The starting design is a 77-residue helical minibinder aimed at LptE, an LPS-assembly lipoprotein from Pseudomonadota.

Target: MQQNRRQVLRASALLAAALSLSACGFQPRREPELLFQSIALTGFAPGSPLAQELRRQLARTPVKLVEDPNRAELVLEALLDERDKTSVVTTTAGQIREWQLRVKLDFLLRTPAGEVLLPNTQLRMSRDMNTTESAALAKEQEEAQLYRAMQSDVVNQLLRRLAAVRLPS

Starting binder: DEFSEFEFVNFMLALGFDYEQAKQLFEIYKLALLSAEVFKEMYDFIEKYILEVKDDEQALRYFERFKKIYEEYMKNQ

Structure prediction before any mutation:
């Protein structure tokens, strides 16, 4: 009886895991269809994680990334490319118990000749992160992952804004 | 030999899952290490989505490592 109950409980947990995978509850986001053929990026901070993620997601589309802004059909210009970390919960002794992590992108979309197709657009993402007294290294890794997730989300939102752009005929 | 939570979450993020989904998928991965049946289901699930991002070098590098771990696991069953 006890061995059968343990085996049933283990099998039920494993079956639930398998059903979760097949239930369509896990679907990745995908890049939208873009109506232009090439784009250049300018104005991003040197070594920008947002620029790296944007290049990665664009590589999944038919759009060609062009290094020279004067040779691209469109130019995406970063006006602000920042991330920050601010305290949001402190103890009465002034110890920080919770941080808010933010990713900020301001951009515009223009032709090489300077015609603005999307004016200054602001994208913001934030997530809260608790401080715990355990495992400071694990918290650094959690922070890096939260930033990576937010950066991926911001870039996906950026591409969705670009998908709404119609080129004049 | 095995993915840490950090590495597995990054793998799921590279496939296009959001952070909350990636964390949940890691919990299933831990169960997959205990059962060949769950591991096969997880492998088939991930393989389906890696085919959709076949030109993404970051995702492909994670997948090649995952596939190697899966093949060694199944060889020992």
């Amino acid at each position: 009886m006890q061995q059968n109950r343990r085996q049933v409980l283990r099998a039920s947990a494993l079956l639930a895991a398998a059903l979760s995978l097949s239930a369509c509850g896990f679907q990745p986001r995908r890049e939208p269809e873009l109506l232009f053929q090439s784009i250049a990026l300018t104005g991003f901070a040197p070594g920008s994680p947002l620029a790296q993620e944007l290049r990665r997601q664009l590589a999944r589309t038919p759009v060609k990334l062009v290094e020279d802004p004067n040779r691209a059909e469109l130019v995406l210009e970063a006006l602000l490319d920042e991330r920050d970390k601010t305290s949001v919960v402190t103890t009465t002794a002034g110890q920080i118990r919770e941080w808010q992590l933010r990713v900020k992108l301001d951009f515009l979309l223009r032709t090489p000749a300077g015609e603005v197709l999307l004016p200054n657009t602001q994208l913001r993402m934030s997530r809260d992160m608790n401080t715990t007294e355990s495992a400071a290294l694990a918290k650094e890794q959690e922070e890096a992952q939260l930033y990576r997730a937010m950066q991926s989300d911001v870039v996906n939102q950026l591409l969705r804004r670009l998908a709404a752009v119609r080129l004049p005929s | 030999d095995e993915f840490s939570e950090f590495e597995f979450v990054n793998f799921m993020l590279a496939l296009g899952f959001d952070y909350e989904q990636a964390k949940q998928l890691f919990e299933i991965y831990k169960l997959a290490l205990l059962s060949a049946e769950v591991f096969k289901e997880m492998y088939d699930f991930i393989e389906k989505y890696i085919l959709e991002v076949k030109d993404d070098e970051q995702a492909l590098r994670y997948f090649e490592r995952f596939k190697k771990i899966y093949e060694e696991y199944m060889k020992n069953q």

The binder's first helix lies against target Q141 to A149, and the following loop meets target F26 to R29. Helices 2 and 3 cover target L14, L21 and F26, while binder D56 pairs with target R56 and R60. All structures and binding effects here come from computation, not experiment. Each mutant is made from and compared with the template, the best design so far, and swaps are always in the binder.

## Mutant 1

What follows from N to G at position 10, G to N at 16 and E to K at 41?

Result: Predicted affinity rises. Binder N16 keeps the backbone pairing with target R29, adds packing there and hydrogen-bonds to target Q57. G10 gives up hydrogen bonds to target Q145 and R148, while K41 settles against target A18. The added polar contacts may help, but no swap is isolated. All three enter the template.

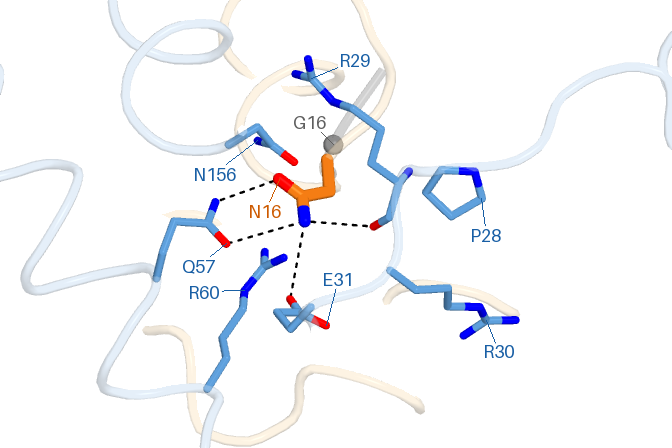
G to N at 16 near target R29 and Q57, with the old side chain gray, the new orange and the target blue. In every panel, a dashed line is a polar contact in that particular model; the text follows the consensus of the predictions, so the two can differ.

## Mutant 2

Does L to M at position 31, in helix 2, matter?

Result: The swap is predicted to be neutral. Methionine loses target A13 but still covers target L14, which apparently suffices. The template keeps leucine.

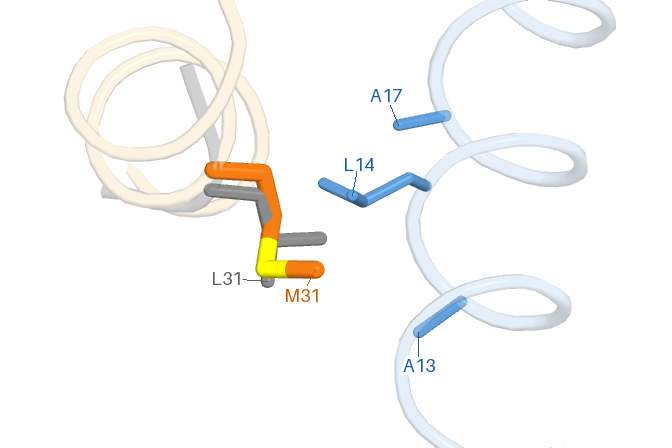
L to M at 31, with target A13, L14 and A17.

## Mutant 3

How does Q to L at position 58, in helix 4, fare?

Result: It is predicted to strengthen binding. Glutamine both hydrogen-bonds to and packs against target R56; leucine only packs. A nonpolar neighbor may suit the arginine's hydrocarbon stem better. L58 joins the template.

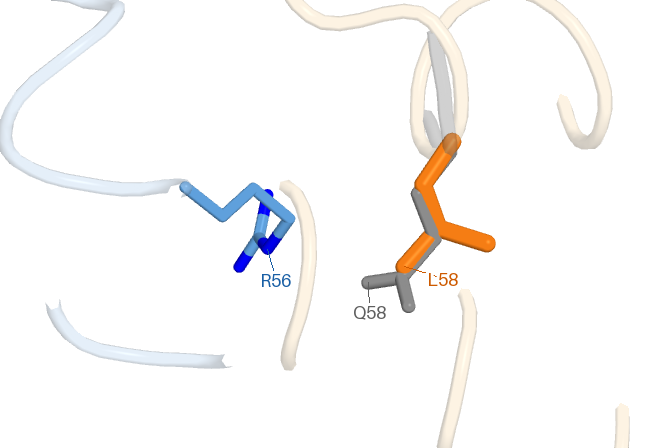
Q to L at 58, beside target R56.

## Mutant 4

What about two loop swaps, D to T at position 18 and D to L at 55?

Result: Predicted affinity holds steady. Threonine rests more fully against target R29, while position 55 still only grazes target A59. Neither acid seems essential, and the template stays.

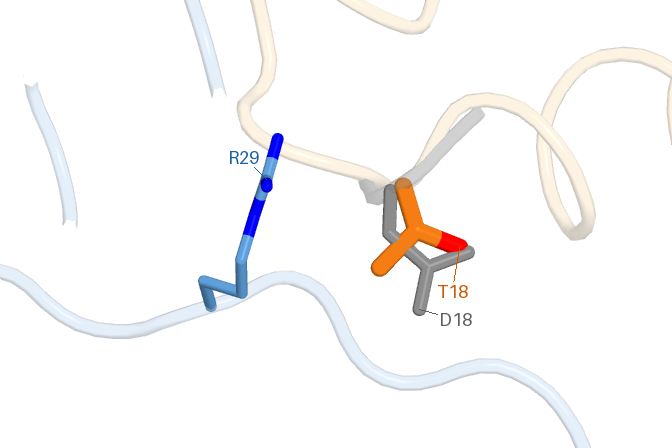
D to T at 18, beside target R29.

## Mutant 5

What comes of S to N at position 35 with A to V at 59?

Result: The pair is expected to help. Asparagine contacts target L14 as serine does, and the larger valine just reaches target R56 and R60. Binder N16 switches a hydrogen bond from target E31 to N156, but that also happens in the neutral mutant 4. The contacts offer no clear cause. Both swaps are carried forward.

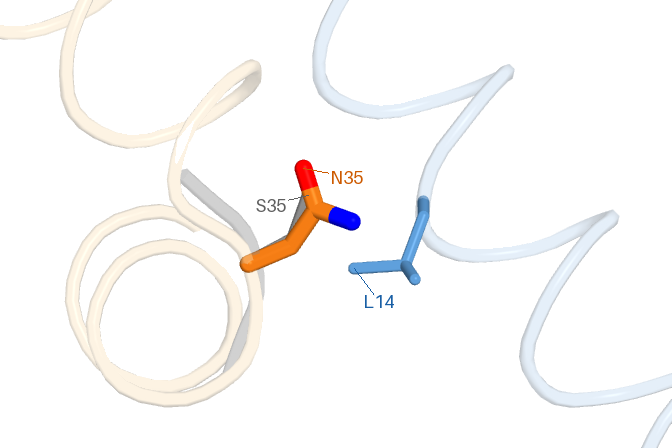
S to N at 35, beside target L14.

## Mutant 6

How do Q to V at position 21 and I to W at 28 affect binding?

Result: Predicted affinity falls sharply. Valine cannot make glutamine's hydrogen bond to the backbone of target Q27. Tryptophan trades target A17 and L21 for A18 and L19, and binder L25 loses target F26. The bulky ring may disrupt this nonpolar cluster, though either swap could be responsible. The template stands.

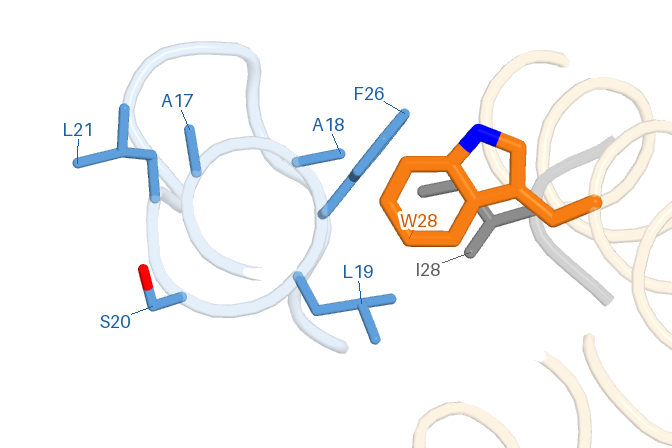
I to W at 28, among target A17, A18, L19, L21 and F26.

## Mutant 7

Where do L to M at position 25, L to V at 31 and Y to E at 62 lead?

Result: The mutant comes out far behind in the prediction and is dropped. M25 keeps target F26, V31 keeps target L14 but loses A13, and E62 loses tyrosine's faint contact with target R148. Binder N16 also sheds hydrogen bonds to target R29 and N156. These modest changes do not single out a cause.

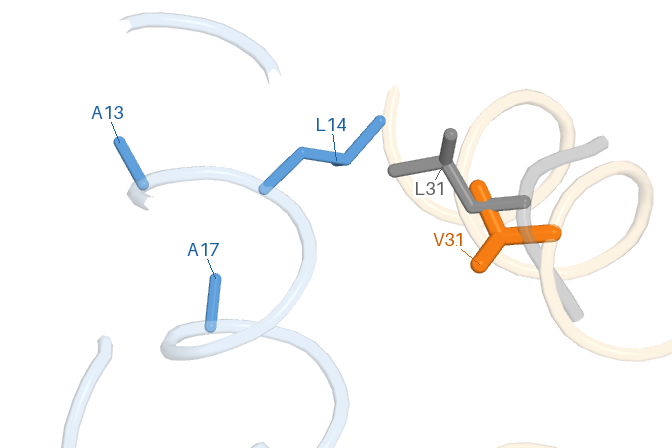
L to V at 31, with target A13, L14 and A17.

## Mutant 8

What happens in helix 3 with V to I at position 38 and M to L at 42?

Result: Predicted binding is essentially unchanged. Isoleucine shifts from target L14 to L15 and A18, while position 42 still only brushes target L21. One nonpolar contact seems to substitute for another. Neither swap is kept.

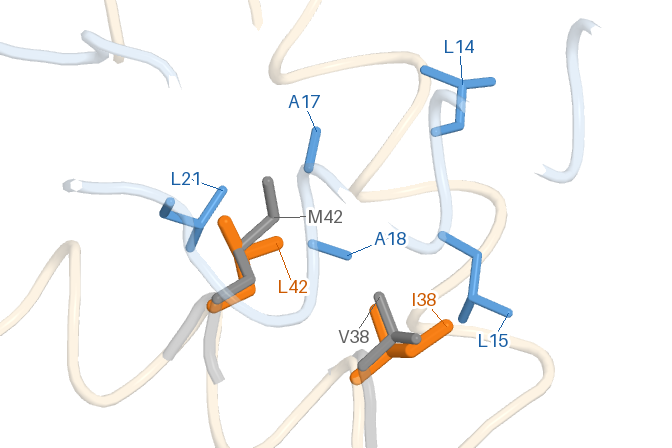
V to I at 38 and M to L at 42, with target L14, L15, A18 and L21.

## Mutant 9

What is the effect of L to K at position 25 and K to R at 41?

Result: The pair is predicted to be strongly deleterious and is discarded. No reliable pose emerges, so the new contacts are unknown. In the template, L25 lies against target F26 and K41 against target A18. Putting a charge into the nonpolar cluster at 25 is the likelier problem, but that is an inference.

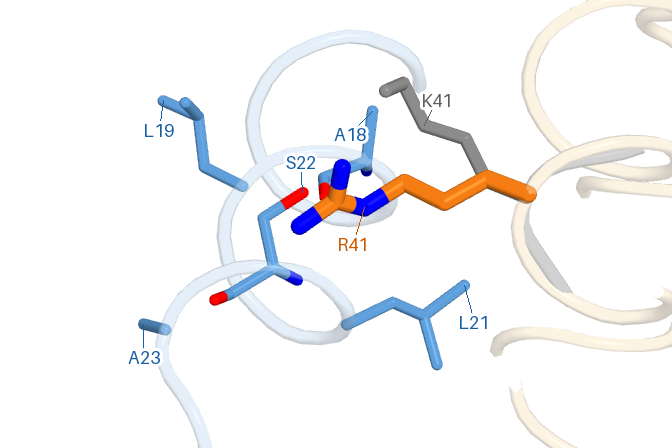
K to R at 41, overlaid on the template's pose, near target A18, L19 and L21.

## Mutant 10

How does the binder take F to Y at position 26, M to L at 42 and V to Y at 53?

Result: Together they are expected to hurt, so the template stays. Position 26 has no steady target contact either way, and 42 still skims target L21. Y53 presses against target R60 while binder D56 loses its packing there, suggesting competition for that arginine. An effect of Y26 on the fold is also possible.

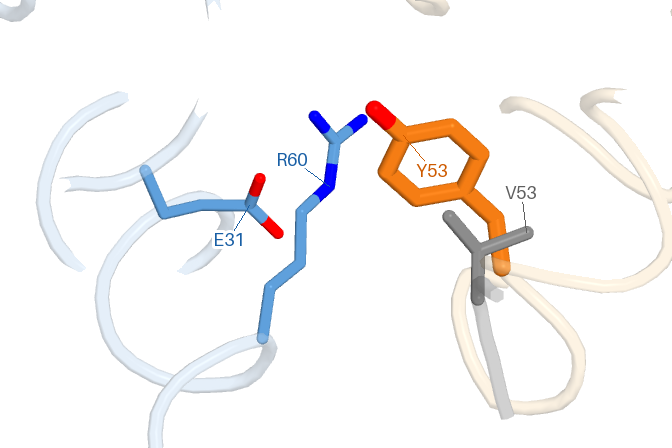
V to Y at 53, with target E31 and R60.

## Mutant 11

What do L to E at position 13 and F to H at 17 do?

Result: They are predicted to weaken binding greatly and are not kept. The complex cannot be modelled with confidence. The template's L13 packs against target R148 and A149, and its F17 against target F26, Q27 and P28. Making both more polar probably undermines that packing, even with an arginine nearby for the glutamate.

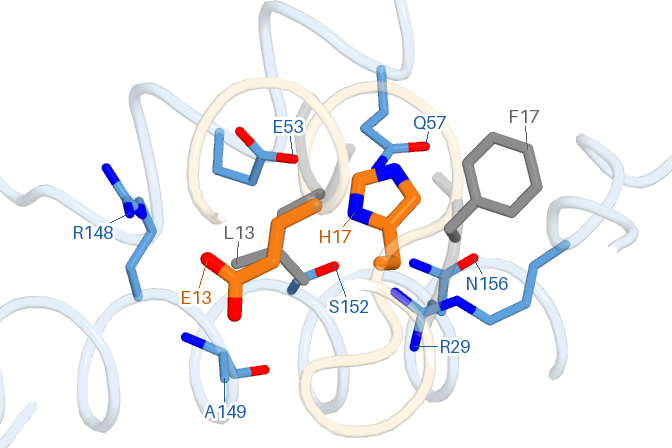
L to E at 13 and F to H at 17, overlaid on the template's pose, near target R29, R148 and A149.

## Mutant 12

Does the charge reversal E to K at position 52 register?

Result: The prediction is about level. Although E52 pairs with target R30 in the starting design, it has no steady partner in the template, and neither does lysine. That probably explains the indifference. Glutamate stays.

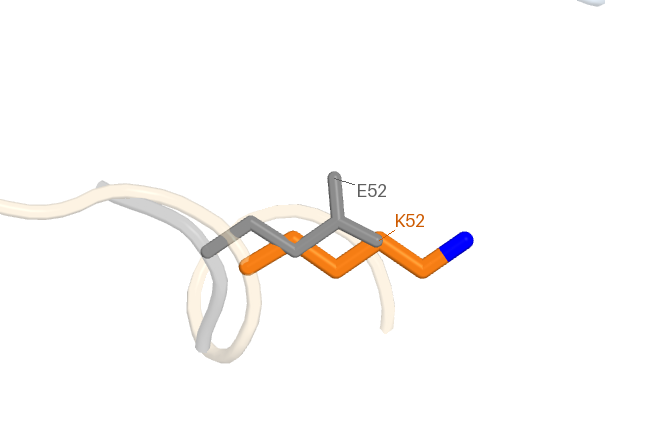
E to K at 52, with no target residue near enough to draw.

## Mutant 13

What results from L to K at position 15 with Y to W at 62?

Result: Predicted affinity drops steeply, and the template is retained. Lysine, like leucine, only grazes target P28 and R60, while tryptophan loses the light contact with target R148. Binder E20's salt bridge to target R127 also disappears. Repulsion from target R60 or disturbed packing within the binder could contribute.

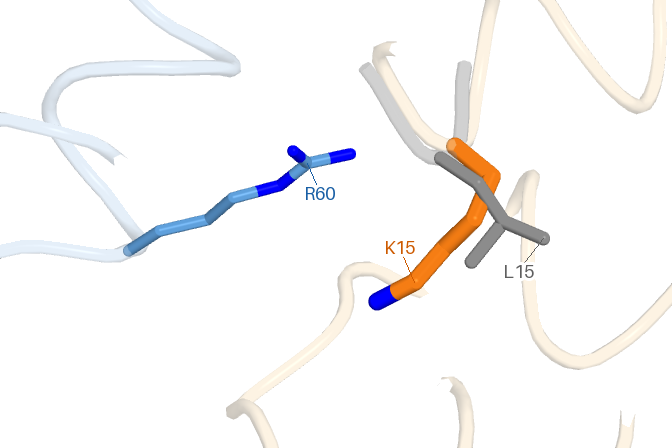
L to K at 15, beside target R60.

## Mutant 14

How does L to S at position 13, in helix 1, turn out?

Result: It is expected to hurt badly. Serine keeps target A149 and gains a backbone hydrogen bond to target S152, but loses target R148. Binder F6 also slips off target Q141 and A144. Leucine's nonpolar bulk seems to seat this helix, and it stays.

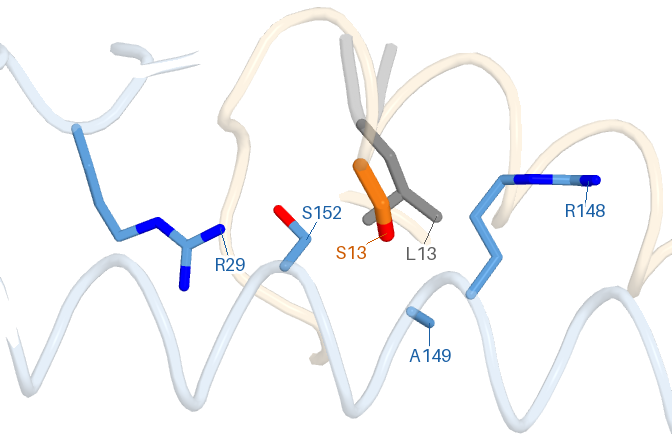
L to S at 13, with target R148, A149 and S152.

## Mutant 15

What about L to I at position 31, M to L at 42 and K to P at 54?

Result: This mutant comes out behind in the prediction and is set aside. I31 loses target A13, as the neutral methionine does; position 42 remains marginal, and 54 makes no steady target contact. Binder E20 loses target R127. Branching at 31 or a stiffer loop at 54 might shift the fit, but the contacts cannot decide.

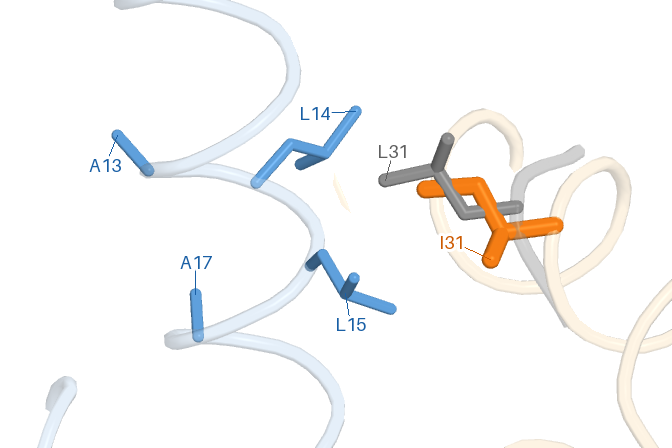
L to I at 31, with target A13, L14 and A17.

## Mutant 16

How do F to L at position 6 and Q to H at 21 compare with the template?

Result: They are predicted to be deleterious. Leucine retains target Q141, A144 and Q145 but loses side-chain packing with R148. Histidine keeps target F26 but lacks the hydrogen bond to target Q27's backbone. Either loss could matter, and neither swap is adopted.

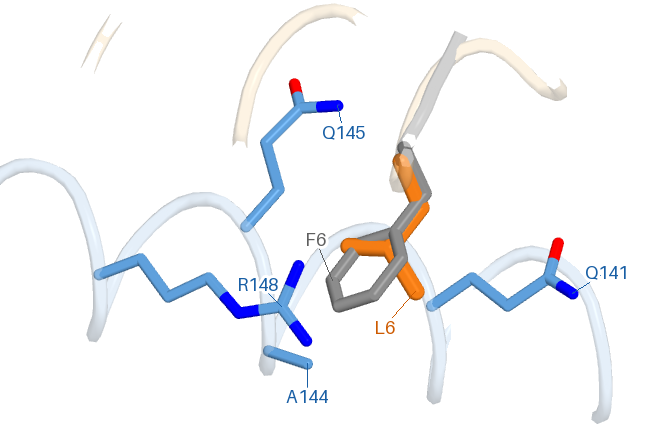
F to L at 6, with target Q141, A144, Q145 and R148.

## Mutant 17

What does the loop swap F to I at position 17 bring?

Result: Predicted affinity falls. Isoleucine holds only target P28, losing F26, Q27 and the backbone hydrogen bond to R29. A broad, nonpolar ring seems better able to span this target loop. Phenylalanine remains.

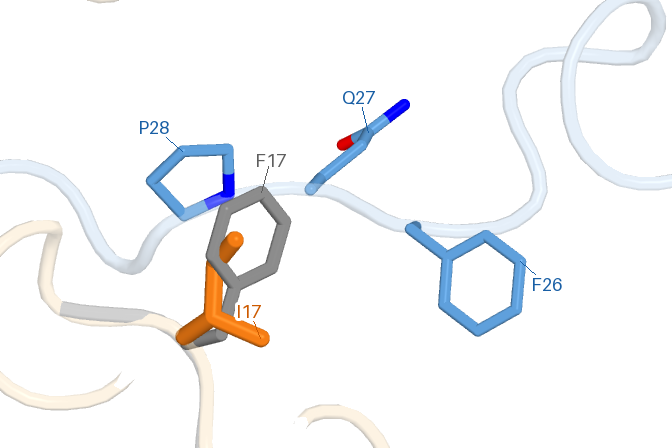
F to I at 17, with target F26, Q27 and P28.

## Mutant 18

What is predicted for L to Y at position 13?

Result: The swap is predicted to weaken binding severely. Tyrosine still touches target R148 and A149, but binder Y19 loses target Q145 and binder E20 loses target R127. The larger ring probably displaces its neighbors. Given serine's result too, this site seems to need leucine's size and nonpolar character.

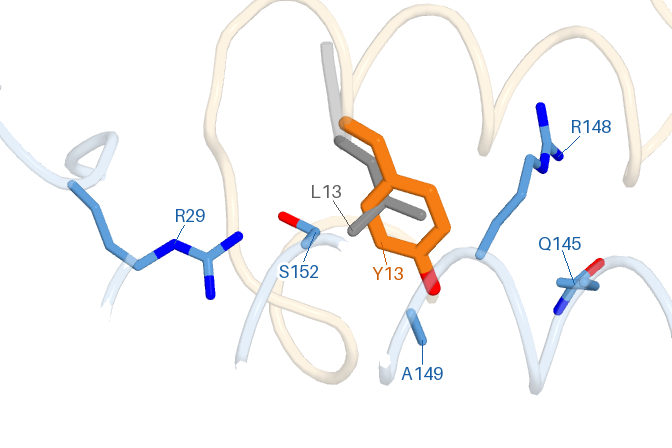
L to Y at 13, with target Q145, R148 and A149.

## What the predictions favor

The best design is mutant 5, far ahead of the start in predicted binding and with a confidently modelled interface. It carries G10, N16, N35, K41, L58 and V59.

Final binder: DEFSEFEFVGFMLALNFDYEQAKQLFEIYKLALLNAEVFKKMYDFIEKYILEVKDDELVLRYFERFKKIYEEYMKNQ

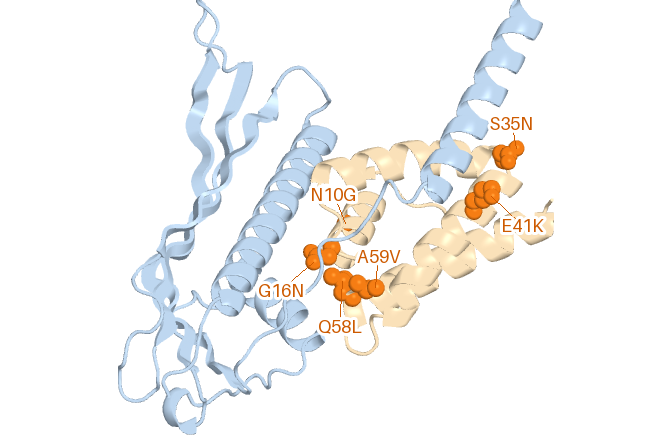
The final complex, with the target pale blue, the binder pale orange and changed side chains as orange spheres.

Single swaps give the firmest guidance. The predictions favor leucine at binder position 13 against target R148 and A149, phenylalanine at 17 across target F26 to P28, and leucine over glutamine at 58 beside target R56. Position 31 accepts leucine or methionine over target L14, and 52 accepts either charge.

Combined swaps suggest, less firmly, keeping binder F6 against target Q141 to R148, N16 and Q21 hydrogen-bonding along the target loop, and aliphatic L25 and I28 around target F26. Binder Y19 and the salt bridges from E20 to target R127 and from D56 to target R56 and R60 also line the modelled interface, though none is swapped directly.

The predictions disfavor small, polar or oversized residues at 13 and isoleucine at 17. More tentatively, they argue against lysine at 15 or 25, tryptophan at 28 and replacing Y62.